# Substitutions in a nanobody against a phage tail assembly chaperone

A phenylalanine in a loop, next to a helix face of small aliphatic residues and glutamates, marked the site on the target, the phage XkdN-like tail assembly chaperone protein (TAC). Every structure and binding effect described here was predicted by computer, and none was measured.

Target sequence: MERKDMMTLLKRAVIQTLKEGFSISVYGERVPQKAKVPCFSVTVEETNQKRLLGRRRAVEAKLKVRYTGAEENDKKETAAAVADGLYEVLWLVGSAERFGARSMSHTMTEDGVDFFVTYGWQIIVEQQEALMERLEYNGEKVIGYEENEV

Starting nanobody: QVQLQESGGGLVQPGSSLRLSCAASGFTFELYIMHWVRQAPGKGPEWVSSINSNGKITNYATSVKGRFSISRDNPSKTLYLQMNSLRPEDSAVYYCARAKKIINLTNTYDFDYRGQGTQVTVSS

Computed backbone of the complex, before any changes:
Amino acid sequence: MERKDMMTLLKRAVIQTLKEGFSISVYGERVPQKAKVPCFSVTVEETNQKRLLGRRRAVEAKLKVRYTGAEENDKKETAAAVADGLYEVLWLVGSAERFGARSMSHTMTEDGVDFFVTYGWQIIVEQQEALMERLEYNGEKVIGYEENEV
Amino acid sequence: QVQLQESGGGLVQPGSSLRLSCAASGFTFELYIMHWVRQAPGKGPEWVSSINSNGKITNYATSVKGRFSISRDNPSKTLYLQMNSLRPEDSAVYYCARAKKIINLTNTYDFDYRGQGTQVTVSS
């Protein structure tokens, strides 16, 4: 009945994992102008698909988790600790559908951390056979001269 | 300039309760795992309890489990230890401490900062 979008499940799983592991606000693709800090935001950076044997495709999604810190005296130290924590919690996310990290990296920013994590899954693409073009060898309609003969 | 300031200690009789507080400043308190550690005279430091950043995961030393309760209030940047059914062997200076890690999947007890401590004395 419902086909779950794996990307939506993944994003939800990452957001939930951040909420369970950290005590700060987590935003999705939209961050309000007056967003509370410190916070995380989760955006999709890149997706790709690779053909496998048969009807299988490998899907990868690279997510960006941005930590934006508050103006505290230990801003740099805290950002580094946050990055370490992200490596620990994001390596496996989800519950019913679980996603394991294939790669992770981060860069320090002026205000915090940009953390990158790639997850993957496989899909099976249903091939729709092209509809056989209907051949109407006798599709001619007989256009008689219906001028009464009879 | 991480600062941690404990309070709430005192002299009490066995079976009494005390509530310790720790006021934190100079760091993003709500992101850090926090610990209570105690040290009795002539003994080494003893880990008592820890609490994760959002307060949902707590751990206790076997010697205090069931009697002590750790909690935190992130808006006020304050850590608490509720100590019930106090015993003479609970007498110690109690310190709050900030974990080196924000996430701790392996239950390590390392820390980088602690306060000056508050004295708890339980005497009959």

Residues are numbered sequentially along each chain, without an antibody numbering scheme. In the starting model, the binder's Leu31 from CDR1 and Ile102 and Ile103 from CDR3 gathered around that phenylalanine, target Phe22. The binder's Arg98 formed salt bridges with target Asp74 and Glu77, and CDR2 hydrogen-bonded to the backbone of target Glu20 and Gly21. A script chose the substitutions, making each variant from the best design so far, the working design.

## L31Y

With L31Y, predicted affinity fell sharply. The binder's Leu31 had nestled against target Phe22, Ile24 and Tyr67, whereas the tyrosine variant could not be placed reliably. This hydrophobic patch probably lacked room for a longer, rigid ring with a polar tip.

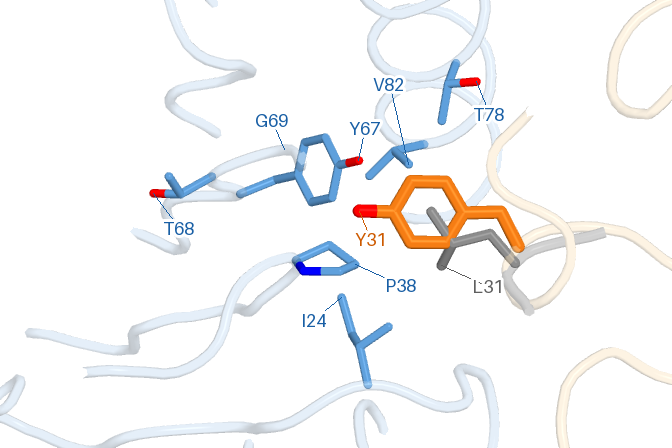
L31Y is laid onto the earlier pose near target Ile24, Pro38, Tyr67 and Val82, with the old side chain gray, the new one orange and target residues blue. Only one of the repeated predictions is pictured each time, with dashes for its possible hydrogen bonds; the text counts only contacts that most of the models share.

## T106G

T106G left the modelled interaction about as strong as before. Neither threonine nor glycine at this CDR3 position made a lasting contact with the target, so there was apparently little to lose by removing the side chain. The substitution was not kept.

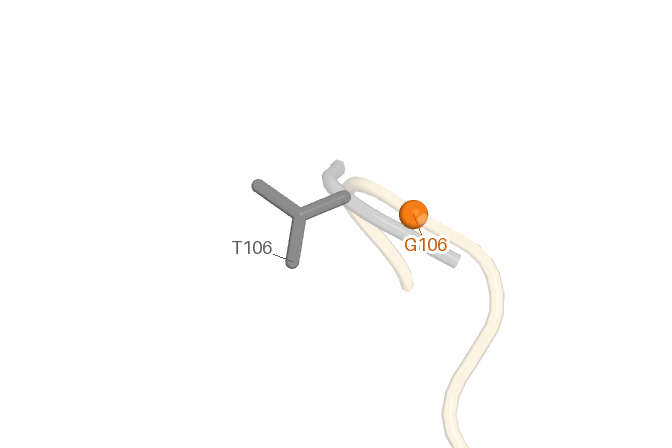
T106G is shown with no target residue near enough to be drawn.

## T28N+S53Y

The T28N+S53Y variant was far inferior by the score. The binder's Thr28 had rested on target Pro38, and its Ser53 had hydrogen-bonded to the backbone of target Gly21. With both replaced, no dependable pose emerged. Asparagine lacks threonine's methyl group and tyrosine is much larger than serine, so either could have disturbed the fit.

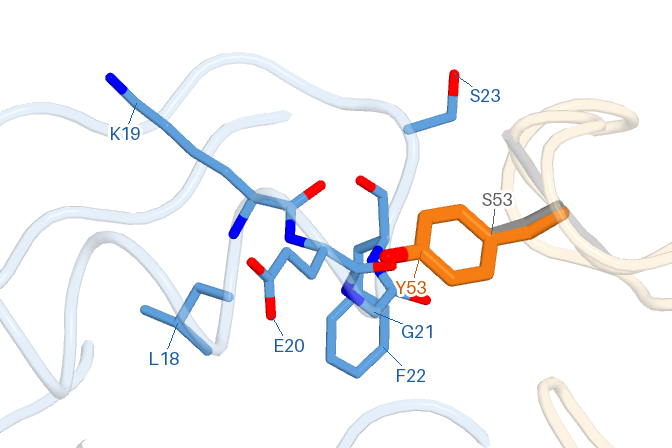
S53Y from this pair is overlaid on the earlier pose beside target Glu20, Gly21, Phe22 and Ser23.

## I102Q+Y113L

I102Q+Y113L underperformed badly in silico. In CDR3, Ile102 had lain against target Phe22, Ala81 and Val82, while Tyr113 only grazed target Glu77. The variant's placement was uncertain. Pressing a polar amide against nonpolar side chains was a plausible cost, although it could not be separated from the loss of the tyrosine.

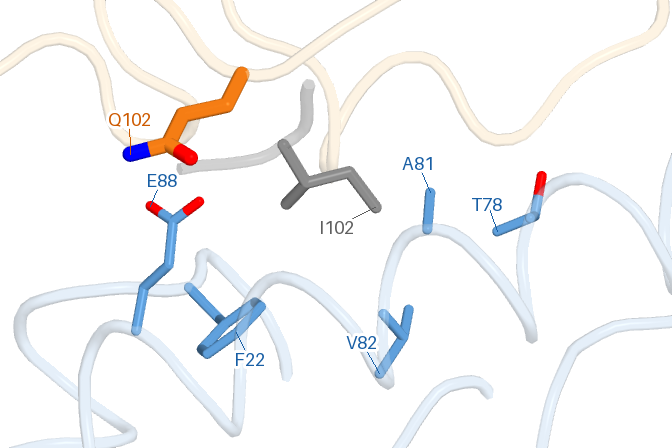
I102Q is superimposed on the earlier pose near target Phe22, Ala81 and Val82.

## S53R

The modelled interaction became much weaker with S53R. The binder's small Ser53 had sat close enough to hydrogen-bond to the main chain of target Gly21, and the arginine variant found no convincing pose. A long, charged side chain may have been hard to accommodate where CDR2 ran so near the target.

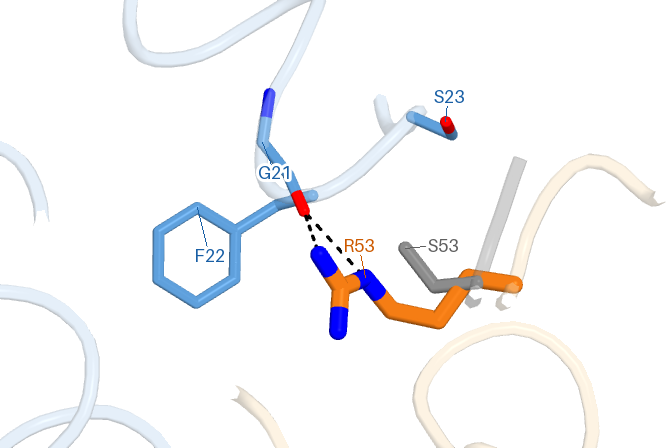
S53R is shown with target Gly21, Phe22 and Ser23.

## S53Y

S53Y on its own brought a large fall in predicted affinity. Again the serine that bonded to target Gly21 was gone, and the complex could not be modelled with confidence. This substitution was enough to account for the result of T28N+S53Y, leaving the effect of T28N unknown. Since arginine and tyrosine differ so much chemically, their shared bulk was the likelier problem.

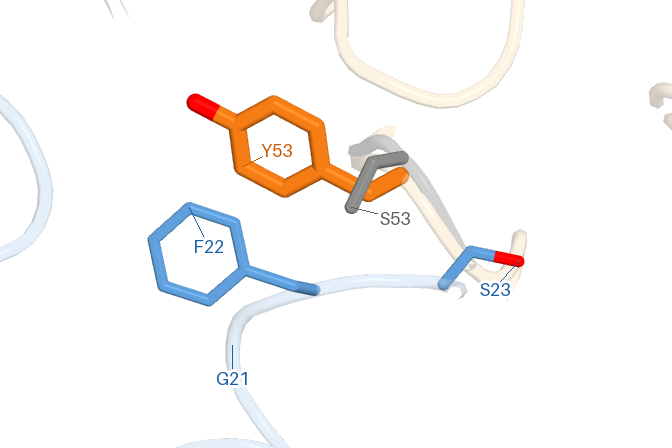
S53Y alone is laid onto the earlier pose next to target Gly21, Phe22 and Ser23.

## I102V+L105D

By the score, I102V+L105D was greatly inferior to the working design. The binder's Ile102 had touched target Phe22, Ala81 and Val82, and its Leu105 had leaned on target Glu88; the variant gave no trustworthy contacts to compare. Valine removed only one carbon, whereas aspartate would have put a negative charge beside a glutamate. Repulsion was therefore a reasonable suspect, though neither substitution was tested alone.

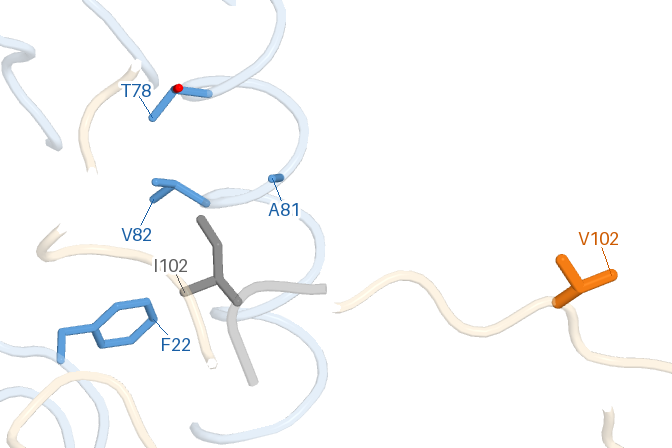
I102V is overlaid on the earlier pose among target Phe22, Thr78, Ala81 and Val82.

## I102H

I102H underperformed in silico by a wide margin. Isoleucine had given the binder an aliphatic surface against target Phe22, Ala81 and Val82, and with histidine the pose became unreliable. The patch seemed poorly suited to a broad, polar ring.

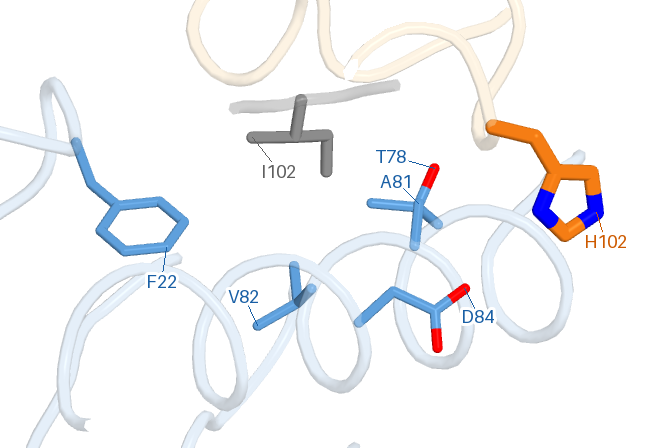
I102H is placed on the earlier pose near target Phe22, Ala81, Val82 and Asp84.

## Y32R+K101R

Predicted affinity was essentially unchanged by Y32R+K101R, and the pair was not carried forward. The binder's Tyr32 had packed against and hydrogen-bonded to target Thr78, whereas Arg32 only brushed target Asp74, Glu77, Thr78 and Ala81. In CDR3, Arg101 lost the faint contact that lysine had made with target Glu88, while the binder's Val2 gained packing on target Asp74. That contact, or the extra positive charge near an acidic surface, may have offset the losses, but neither arginine formed a salt bridge.

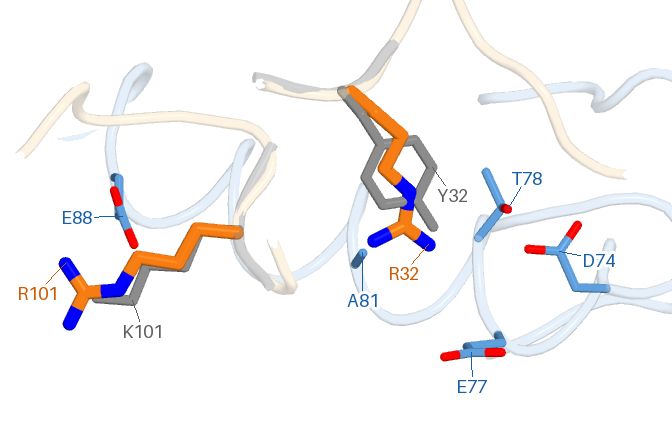
Y32R+K101R is shown with target Asp74, Glu77, Thr78, Ala81 and Glu88.

## T28N+I102H

T28N+I102H weakened the modelled interaction severely. It replaced the binder's threonine on target Pro38 and its isoleucine on target Phe22, Ala81 and Val82, and left no credible pose. Histidine alone had already done comparable harm, so the variant showed only that T28N did not rescue it.

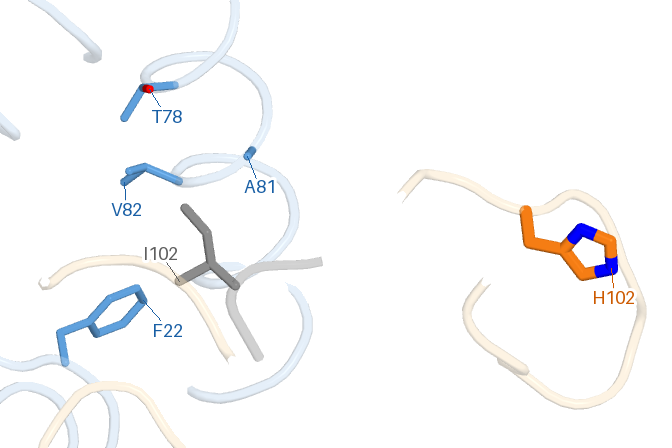
I102H from this pair is laid onto the earlier pose beside target Phe22, Thr78, Ala81 and Val82.

## S53G

With S53G, predicted affinity rose, and the variant replaced the starting nanobody as the working design. Serine's hydrogen bond to target Gly21 disappeared, and glycine made only glancing contact with target Ser23. The binder's framework Asn74 also lost its hydrogen bond to that serine, so the contacts did not explain the gain. Taken with the arginine and tyrosine variants, the result suggested that small size or backbone freedom mattered more here than a hydrogen bond.

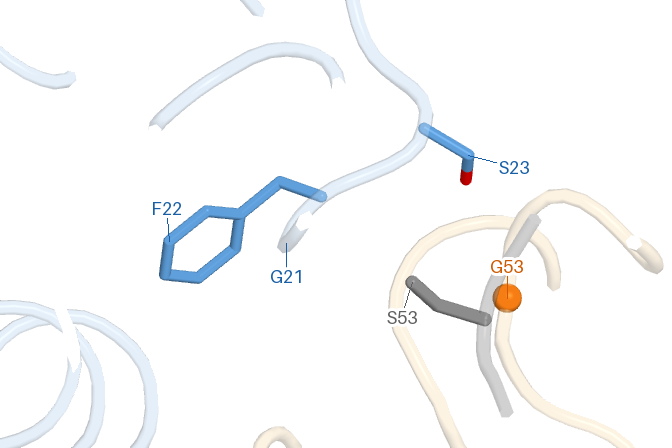
S53G is shown opposite target Gly21, Phe22 and Ser23.

## I103L

I103L was inferior by the score and was set aside. At this CDR3 position, leucine met the same target residues as isoleucine had: Gly21, Phe22, Gly85 and Val89. The two isomers branch at different carbons, which can alter packing, but the contacts offered no clear reason for the decline.

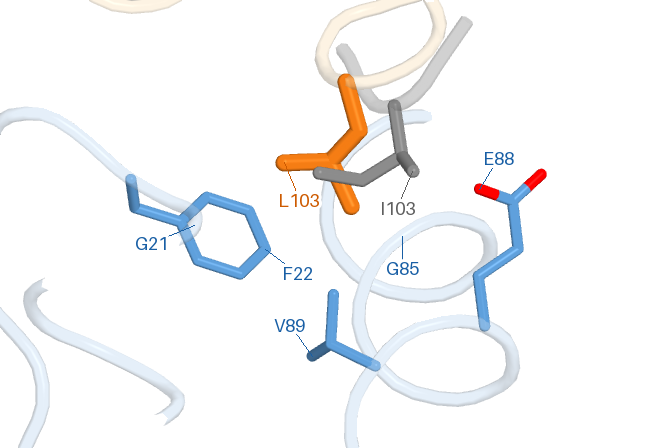
I103L is shown among target Gly21, Phe22, Gly85, Glu88 and Val89.

## F27S+I103L

F27S+I103L outperformed the working design in silico, and both substitutions were carried forward alongside S53G. The binder's Phe27 had only skimmed target Glu72 and Asp74, whereas Ser27 hydrogen-bonded to Asp74. The backbone of binder Gly26 now bonded to the backbones of target Asn73 and Asp74, and binder Gln1 added a backbone hydrogen bond to Asn73. In CDR3, Leu103 stayed on target Gly21, Phe22 and Gly85 but did not reach Val89.

Because I103L alone had been unfavorable, the gain pointed to F27S, at least in this combination. Removing the ring probably let CDR1 settle against the target's acidic loop.

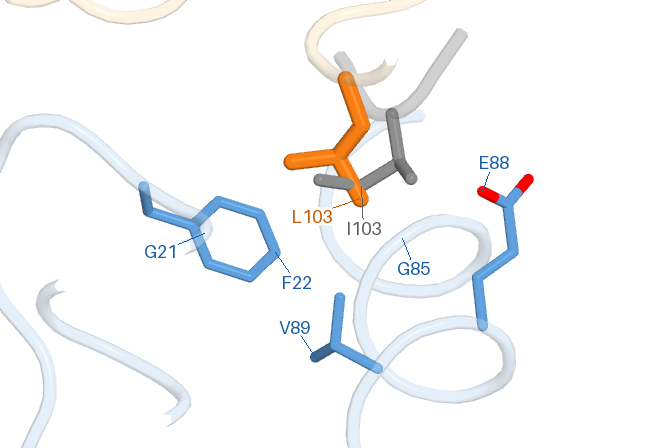
I103L, in the variant that also carried F27S, is shown with target Gly21, Phe22, Gly85 and Val89.

## I33G+I102A

The modelled interaction got stronger with I33G+I102A, and both joined the working design. Binder position 33 had no persistent target contact before or after. Ala102 kept isoleucine's packing on target Ala81 and Val82 but gave up Phe22. Elsewhere, the binder's Leu31 gained contact with target Pro38 and Val82, and its Lys101 formed a salt bridge with target Glu88, while its Ser27 lost the hydrogen bond to target Asp74.

Trimming two bulky side chains may have allowed the loops to reseat, though neither substitution could be credited alone. Position 102 evidently did not need isoleucine's bulk in this setting.

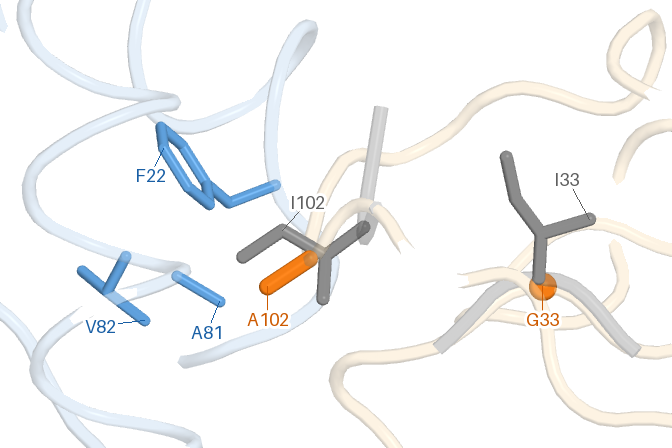
I33G+I102A is shown with target Phe22, Ala81 and Val82.

## N104K

N104K sent predicted affinity steeply down. The binder's Asn104 had lain against target Gly21 and Phe22, with a main-chain hydrogen bond to the backbone of Gly21. The lysine variant had no well-defined pose. Lysine could in principle make the same backbone bond, so its length or charge was the more likely obstacle at such close range.

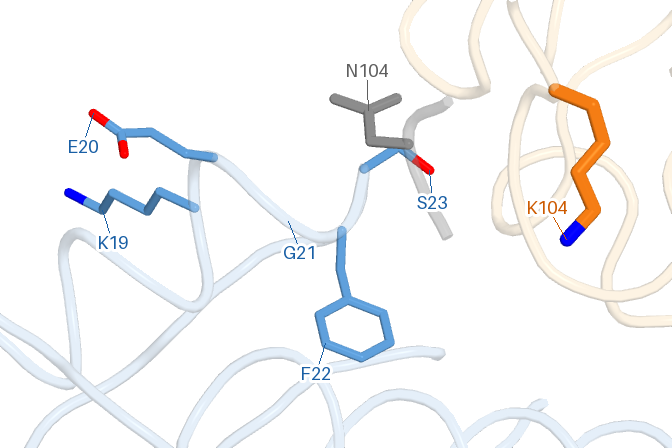
N104K is overlaid on the earlier pose near target Lys19, Glu20, Gly21 and Phe22.

## T28Y

T28Y proved far inferior by the score. The binder's Thr28 had packed against target Pro38 and Thr78 and hydrogen-bonded to target Asp74 through both backbone and side chain. Tyrosine instead bonded to the backbone of target Ala70 and touched Ala70, Glu72, Asp74, Lys75 and Thr78, and the pose shifted.

The binder's Leu103 gained packing on target Gly21 and Val89, but its Gln1 and Gly26 lost their bonds to target Asn73, and its Val2 left target Asp74. The ring's wider reach apparently could not repay the disruption of the hydrogen bonds along this loop.

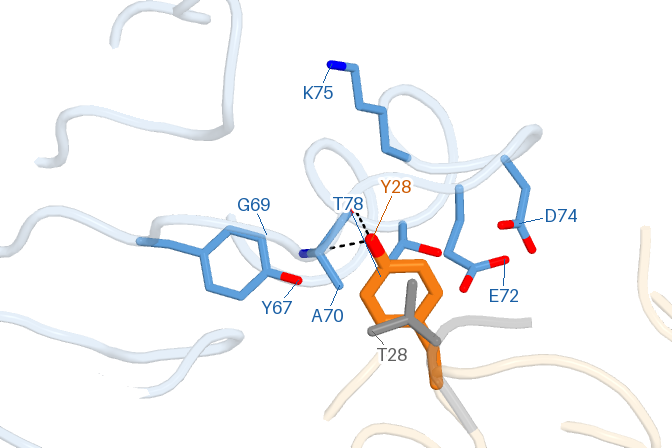
T28Y is shown with target Ala70, Glu72, Asp74, Lys75 and Thr78.

## S27F+N54E

S27F+N54E underperformed heavily in silico. The binder's Ser27 had been in light contact with target Glu72 and Asp74, as had its Asn54 with target Ser23, and the variant could not be positioned with any certainty. Restoring phenylalanine may have undone the close approach of CDR1, but the new negative charge in CDR2 could also have contributed.

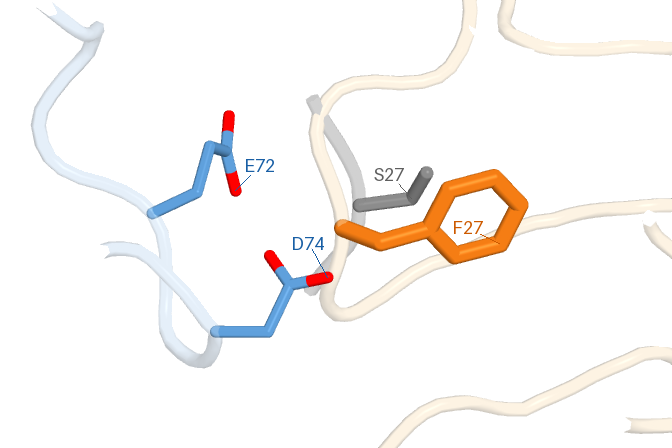
S27F is shown near target Glu72 and Asp74.

## F27S+I33G+S53G+I102A+I103L

The best design overall carried F27S+I33G+S53G+I102A+I103L. It was far superior to the starting nanobody by the score, and its interface was predicted with confidence.

Final sequence: QVQLQESGGGLVQPGSSLRLSCAASGSTFELYGMHWVRQAPGKGPEWVSSINGNGKITNYATSVKGRFSISRDNPSKTLYLQMNSLRPEDSAVYYCARAKKALNLTNTYDFDYRGQGTQVTVSS

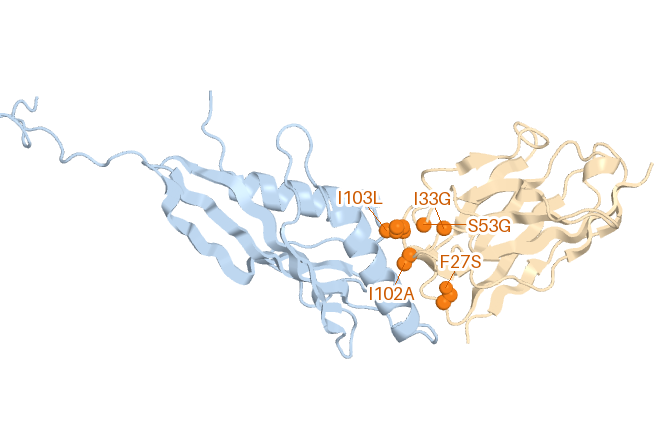
The whole final complex is shown with the target pale blue, the binder pale orange and the side chains that differ from the start as orange spheres.

## What this target wanted from a binder

The predictions favored compact nonpolar side chains on the hydrophobic part of the site: binder Leu31 on target Ile24, Pro38, Tyr67 and Val82, Ala102 on target Ala81 and Val82, and Leu103 on target Phe22 and Gly85. Leucine at 103 was no improvement by itself, and alanine at 102 was tested only together with glycine at 33. The binder's Asn104 completed this region, lying close against target Gly21 and Phe22.

Along the acidic loop, the models favored small residues at binder positions 26 to 28, with Gly26 and Thr28 supplying hydrogen bonds to the target's Asn73–Asp74 segment. Basic side chains met the surrounding carboxylates, pairing binder Lys77 with target Glu72, Arg98 with target Asp74 and Glu77, and Lys101 with target Glu88. The binder's Tyr32 and Tyr113 hydrogen-bonded to target Thr78 and Glu77, respectively. In CDR2, glycine was the best residue tried at 53.

The predictions argued against tyrosine at binder positions 28 and 31, bulk at 53, histidine at 102 and lysine at 104. Less certainly, they also disfavored glutamine at 102 and an acid at 105. Every gain in predicted affinity included a change to a smaller side chain, which suggested that this surface suited loops able to lie close against it.